Substitutions in a nanobody against a bacterial HMA domain-containing protein

The target, an HMA domain-containing protein from bacteria: MTKKTYKVKGMDCDACAKMIELDLEDQNIKASCNYAKELLEVELTDDKDEEKVKNIVKNGGYELA

The starting nanobody, numbered sequentially along its chain: QVQLVESGGGLVQPGGSLRLSCAASGSVSSFLMIGWYRQAPGEQRESVASMNSRGRTVYADSVKGRFTISRDNAKNTVALQMNSLKPEDTAVYYCHAWSLILGERYHYWGQGTQVTVSS

The two are predicted to dock like this:
Amino acid sequence: MTKKTYKVKGMDCDACAKMIELDLEDQNIKASCNYAKELLEVELTDDKDEEKVKNIVKNGGYELA
Amino acid sequence: QVQLVESGGGLVQPGGSLRLSCAASGSVSSFLMIGWYRQAPGEQRESVASMNSRGRTVYADSVKGRFTISRDNAKNTVALQMNSLKPEDTAVYYCHAWSLILGERYHYWGQGTQVTVSS
Repeated sequence: MTKKTYKVKGMDCDACAKMIELDLEDQNIKASCNYAKELLEVELTDDKDEEKVKNIVKNGGYELA
Repeated sequence: QVQLVESGGGLVQPGGSLRLSCAASGSVSSFLMIGWYRQAPGEQRESVASMNSRGRTVYADSVKGRFTISRDNAKNTVALQMNSLKPEDTAVYYCHAWSLILGERYHYWGQGTQVTVSS
């Protein structure tokens, strides 16, 4: 299990951060997203999950840096 | 070209209800998020209720249990049912949406509709 932290671009408010958390949790990825810090932290159990995280966030209309 | 037009605002007594509607011209299926913001005089605009393209909803803590966002894809509209209204809900309410078109982010705002809660 590996924790990774990303900077997130494109969030307008706390609702955006909650939406990202919900979308990731729906795919069984533990996530914590903070709007004020512009940070997303995820717990990865498999290297393949990192690409899944990036795709989920991108499909929601945001960008990871 | 996408346009958002709000309706349903007005004057209501505390404890009353209003239903706001946002009619979208153009393709609603292109929105990644749509929802409602509000702004009281002298304050920053704040998110009230949001819905993403998958139907997940998020509400501000101050309105949870009282407000409900819903979408009618056949009519290309999004509604905000506001129950148990309080004086602190007084604000201009804006419909807001955004989408990606060819990788570019576009934001759309309505003109706003006044909601006044006063005895």

All structures and binding outcomes described here were predicted by computer, and none was measured.

1. The first variant carried L32R in CDR1, where the nanobody's leucine only grazed target N59, G60 and G61. Next to the starting design, it was predicted to bind worse. No reliable binding pose emerged, so contacts could not explain the loss, although a long, charged side chain may have been hard to fit against this glycine-rich stretch. The starting design remained the current lead.

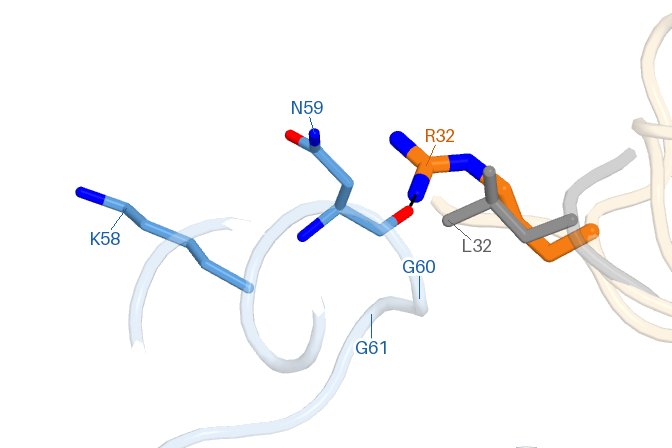
L32R near target K58, N59, G60 and G61, with the old side chain in gray, the new one in orange and target residues in blue. Throughout, dashed lines are the polar contacts of just the one model drawn; a bond that most other predictions lack is treated as absent in the text.

2. M51L and S53H changed CDR2, where M51 brushed target M19 and S53 had no steady partner. The variant was expected to bind more tightly than the current lead. L51 stayed peripheral, but H53 packed against target N59 and G60 and hydrogen-bonded to the N59 backbone. Elsewhere, binder N52 gained a hydrogen bond to target D23, L32 settled against target G60 and M33 against target A15, while S47 left target C13. Histidine's longer reach was the likelier cause, though neither substitution was tested alone. Both were carried forward.

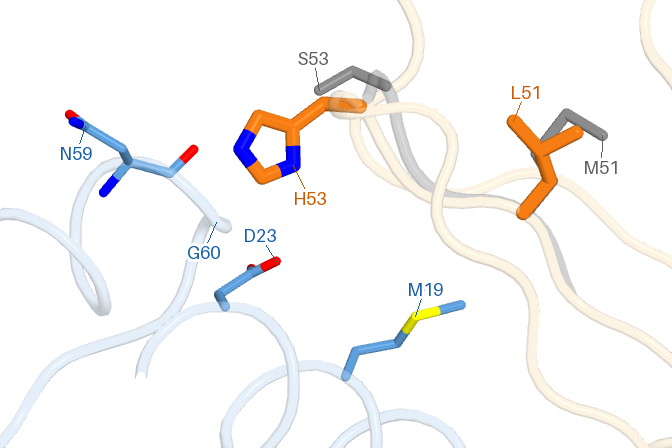
S53H and M51L with target M19, D23, N59 and G60.

3. R56N replaced a CDR2 arginine that lay against target L22 and formed a salt bridge with target D26. Compared with the current lead, the computed outcome was a gain in binding. N56 kept the L22 contact and hydrogen-bonded to both target D23 and D26, although binder L32, M33 and R54 lost packing against target G60, A15 and D26, respectively. A compact amide serving two carboxylates apparently suited this helix better than a flexible arginine paired with one. N56 was kept.

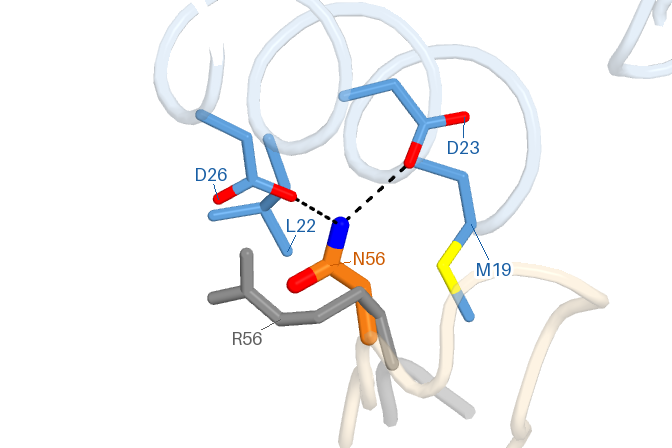
R56N with target M19, L22, D23 and D26.

4. L100V and R105K changed CDR3. L100 rested on target G61, while R105 lay against target G10 and hydrogen-bonded to the G10 and G61 backbones. The predicted outcome was a gain of affinity. V100 still covered G61, and K105 kept the G10 hydrogen bond while trading arginine's other contacts for a salt bridge with target D12. That charge pair plausibly helped, but its share could not be separated from valine's. Both substitutions joined the current lead.

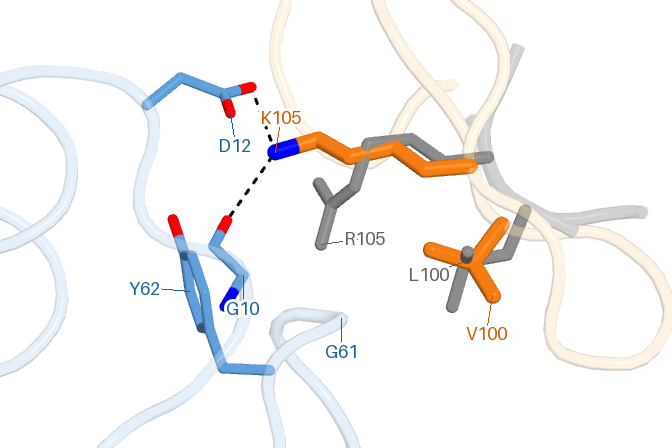
R105K and L100V with target G10, D12, G61 and Y62.

5. T57S and V58I altered neighbors in CDR2. T57 skimmed target M19 and L22, and V58 nestled against target A15, K18 and M19. Set against the current lead, the variant was a weaker predicted binder. S57 remained marginal, while I58 exchanged A15 for L22. Binder M33 also lost target C16, and R54 lost its salt bridge to target D26. The larger isoleucine may have nudged the loop along the helix, though serine could have contributed. Neither was kept.

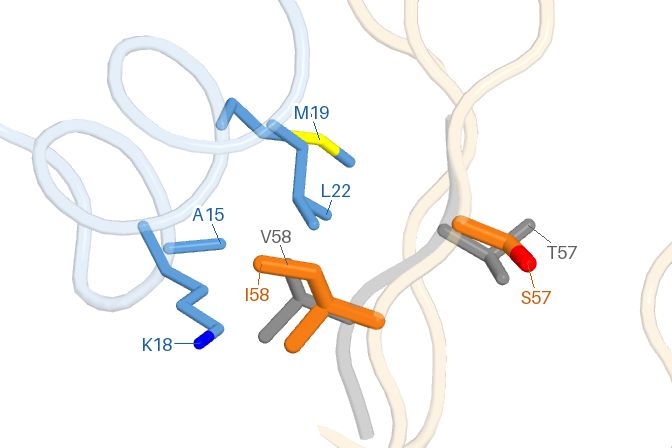
V58I and T57S with target A15, K18, M19 and L22.

6. L32Y, R54K and K105R changed one residue in each CDR. In the current lead, L32 contacted target G60, R54 formed salt bridges with target D23 and D26, and K105 engaged target G10 and D12. Modelled binding was far weaker for the variant. Y32 and R105 added packing, but K54 formed neither salt bridge, binder H53 lost its hold on target N59, and M33 lost target C16. Extra surface contact probably could not repay these losses, and the variant was dropped.

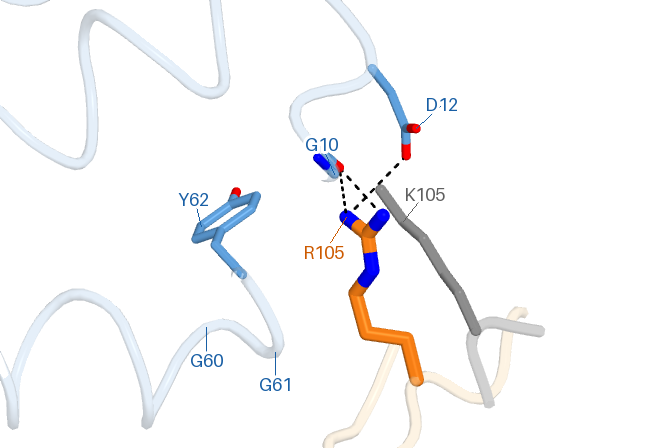
K105R with target G10, D12, G60, G61 and Y62.

7. M33F, L51F and N56Y placed aromatic rings in CDR1 and CDR2. M33 had packed against target C16 and M19, L51 had grazed M19, and N56 had engaged target L22, D23 and D26. Next to the current lead, the variant was predicted to bind far worse. It had no dependable pose to inspect. The rings may have crowded the target helix, but no single one could be blamed, and all were discarded.

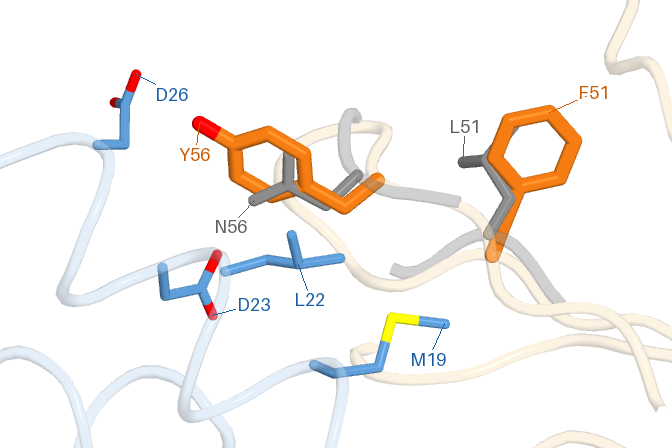
N56Y and L51F with target M19, L22, D23 and D26.

8. T57K came with V100I. Binder T57 lightly touched target M19 and L22, and V100 sat on target G61. The variant was expected to bind about as well as the current lead. Both new residues reproduced the old contacts, suggesting that lysine had room at the interface's edge and that isoleucine's extra carbon found nothing useful. The lead was unchanged.

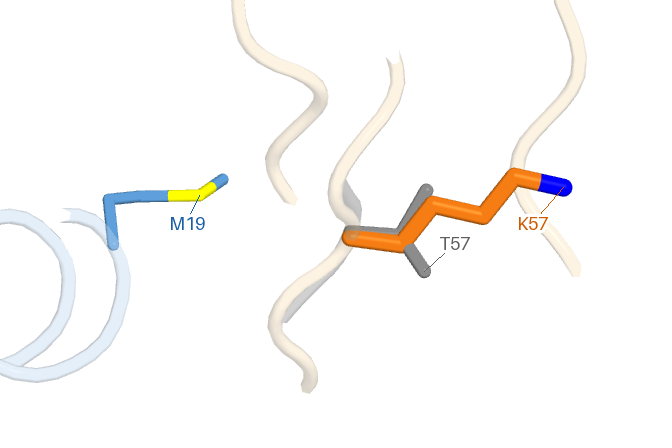
T57K with target M19.

9. L32I exchanged the CDR1 leucine resting on target G60 for its isomer. Relative to the current lead, the computed outcome was a loss of binding. I32 still reached G60, but binder M33 and H53 lost packing against target C16 and N59, respectively. Branching closer to the backbone may have disturbed these nearby side chains. Leucine stayed.

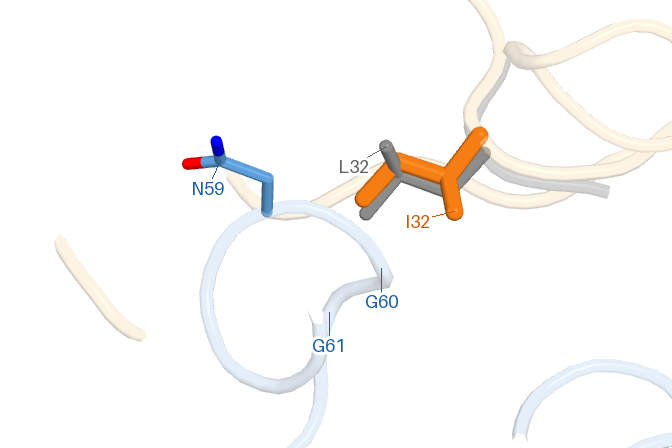
L32I with target N59, G60 and G61.

10. N52F and R54I in CDR2 were combined with K105R in CDR3. N52 touched target M19 and hydrogen-bonded to target D23, R54 paired with target D23 and D26, and K105 held target G10 and D12. The predicted outcome was a large loss of affinity, and no trustworthy pose was found. Hydrophobic side chains at 52 and 54 would deprive the acidic patch of polar partners, a likely but unisolated cause. The current lead stood.

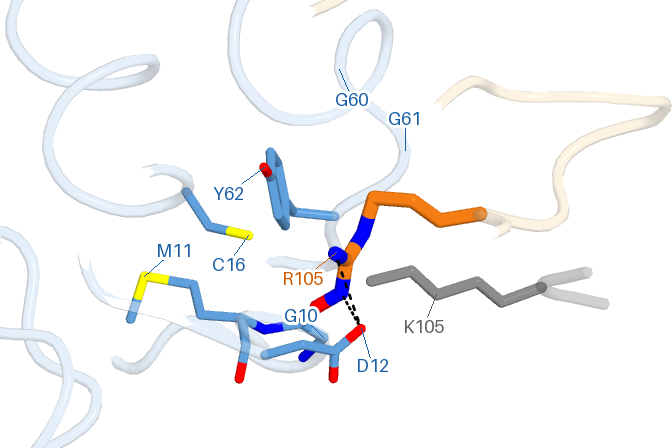
K105R with target G10, M11, D12, C16, G60, G61 and Y62.

11. N52L and K105Y replaced the asparagine bonded to target D23 and the lysine bonded to target G10 and D12. Set against the current lead, this variant was a far weaker predicted binder. Its placement was too uncertain to assign contacts. Leucine's side chain cannot hydrogen-bond and tyrosine has no positive charge, so both aspartates may have lost favorable interactions. Neither substitution was retained.

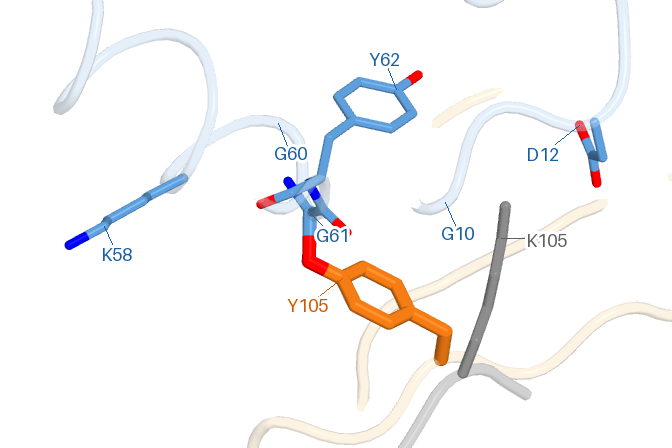
K105Y with target G10, D12, K58, G60, G61 and Y62.

12. H107K changed a CDR3 histidine that hydrogen-bonded to target D12. The variant and the current lead were modelled to bind about equally. K107 formed a salt bridge with the same aspartate, perhaps adding little because binder K105 already offset that charge. Histidine was retained.

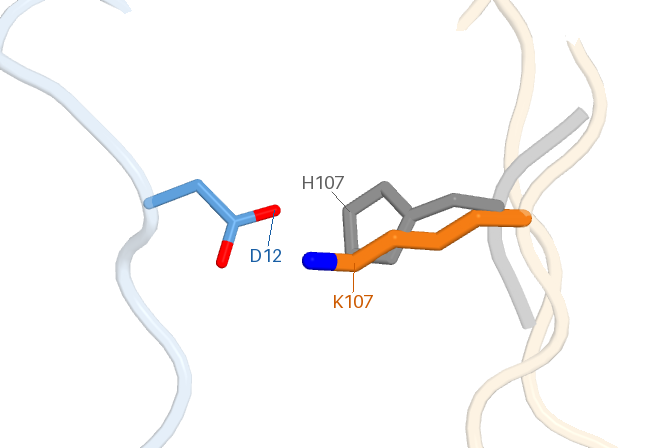
H107K with target D12.

13. L32I and V100I were paired, at binder positions contacting target G60 and G61, respectively. Next to the current lead, the variant was predicted to bind far worse. Both isoleucines kept those contacts, while binder M33 and H53 lost the same packing as with L32I alone. The contacts did not explain the larger drop, particularly as V100I had been tolerated alongside T57K. The pair was discarded.

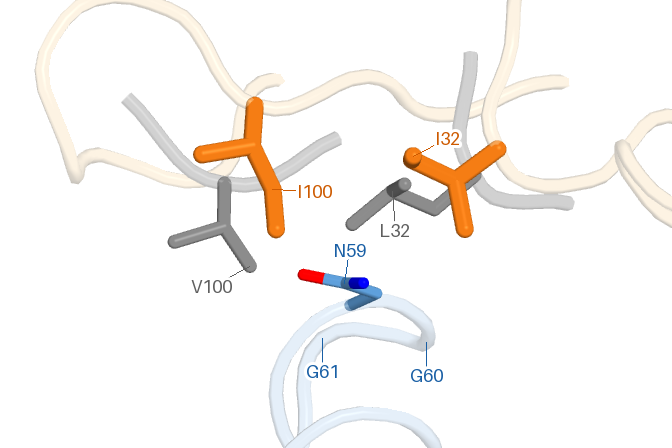
L32I and V100I with target N59, G60 and G61.

14. L32N in CDR1 came with S99E and L102R in CDR3. L32 lay against target G60, whereas S99 and L102 had no consistent target contact. The variant was expected to bind more tightly than the current lead. N32 preserved the packing and added hydrogen bonds to the backbones of target N59 and G60, while E99 and R102 found no steady partners. Glycine leaves its backbone accessible, which probably suited a short amide, although indirect effects of the new charges could not be excluded. All three were carried forward.

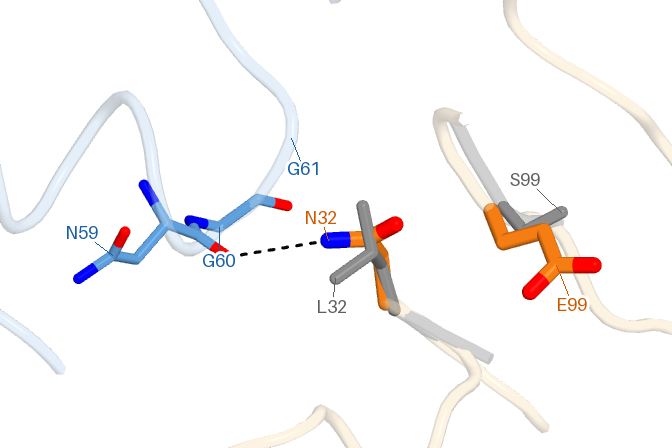
L32N and S99E with target N59, G60 and G61.

15. T57R replaced the CDR2 threonine that skimmed target M19 and L22. Against the current lead, the computed binding outcome was a wash. R57 made the same faint contacts, as serine and lysine had, suggesting that this side chain contributed little to the interface. Threonine stayed.

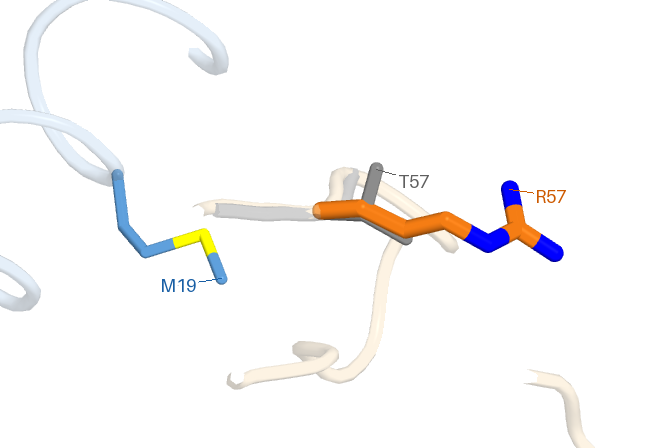
T57R with target M19.

16. N52D and H53R altered CDR2. N52 contacted target M19 and hydrogen-bonded to target D23, while H53 lay against target N59 and G60 and bonded to the N59 backbone. The predicted outcome was a large loss of affinity. D52 still touched M19 but put a negative charge beside D23, and R53 kept only the backbone bond. Binder N32 lost its N59 bond and G60 packing, and N56 lost its bond to target D26. Charge repulsion probably contributed, perhaps compounded by losing the histidine ring. Neither substitution was kept.

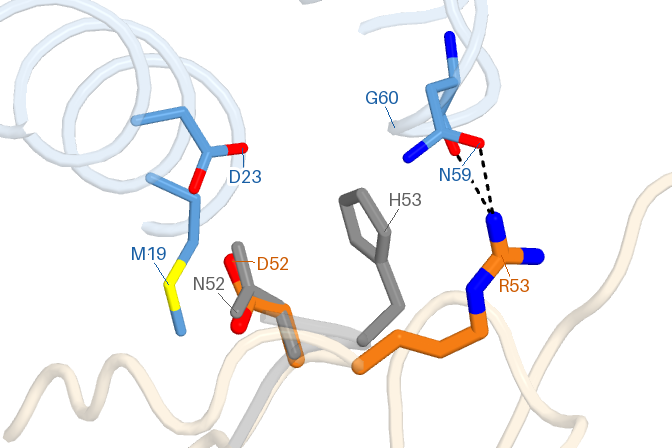
N52D and H53R with target M19, D23, N59 and G60.

The best design overall was variant 14, carrying L32N, M51L, S53H, R56N, S99E, L100V, L102R and R105K. Its interface was modelled with confidence, and it was predicted to bind far better than the starting nanobody.

Its sequence: QVQLVESGGGLVQPGGSLRLSCAASGSVSSFNMIGWYRQAPGEQRESVASLNHRGNTVYADSVKGRFTISRDNAKNTVALQMNSLKPEDTAVYYCHAWEVIRGEKYHYWGQGTQVTVSS

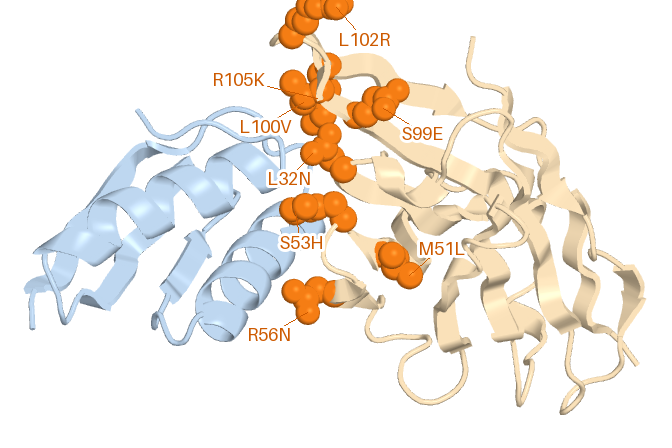
The whole final complex, with the target in pale blue, the binder in pale orange and side chains that differ from the start as orange spheres.

Along the target's helix, the predictions favored hydrogen-bond donors facing acidic D23 and D26, supplied by binder N52, R54 and N56. Beside them, they favored moderately sized hydrophobic residues, with binder M33 and V58 covering target A15, C16, K18 and M19. The target's stretch from N59 to Y62 was best served by N32 and H53 bonding to its backbone, with V100 and the unvaried W98 providing packing. At the target's G10 and D12 loop, the best design used K105 to combine a backbone hydrogen bond with a salt bridge.

The predictions disfavored arginine or isoleucine at binder position 32. With the caution that these changes came in combinations, they also disfavored hydrophobic or acidic residues at 52, replacing R54, and adding bulk against the helix. Extra positive charge at 57 or 107 brought no predicted benefit. Overall, they favored compact polar side chains that reached the target's carboxylates and exposed backbone while leaving the neighboring packing intact.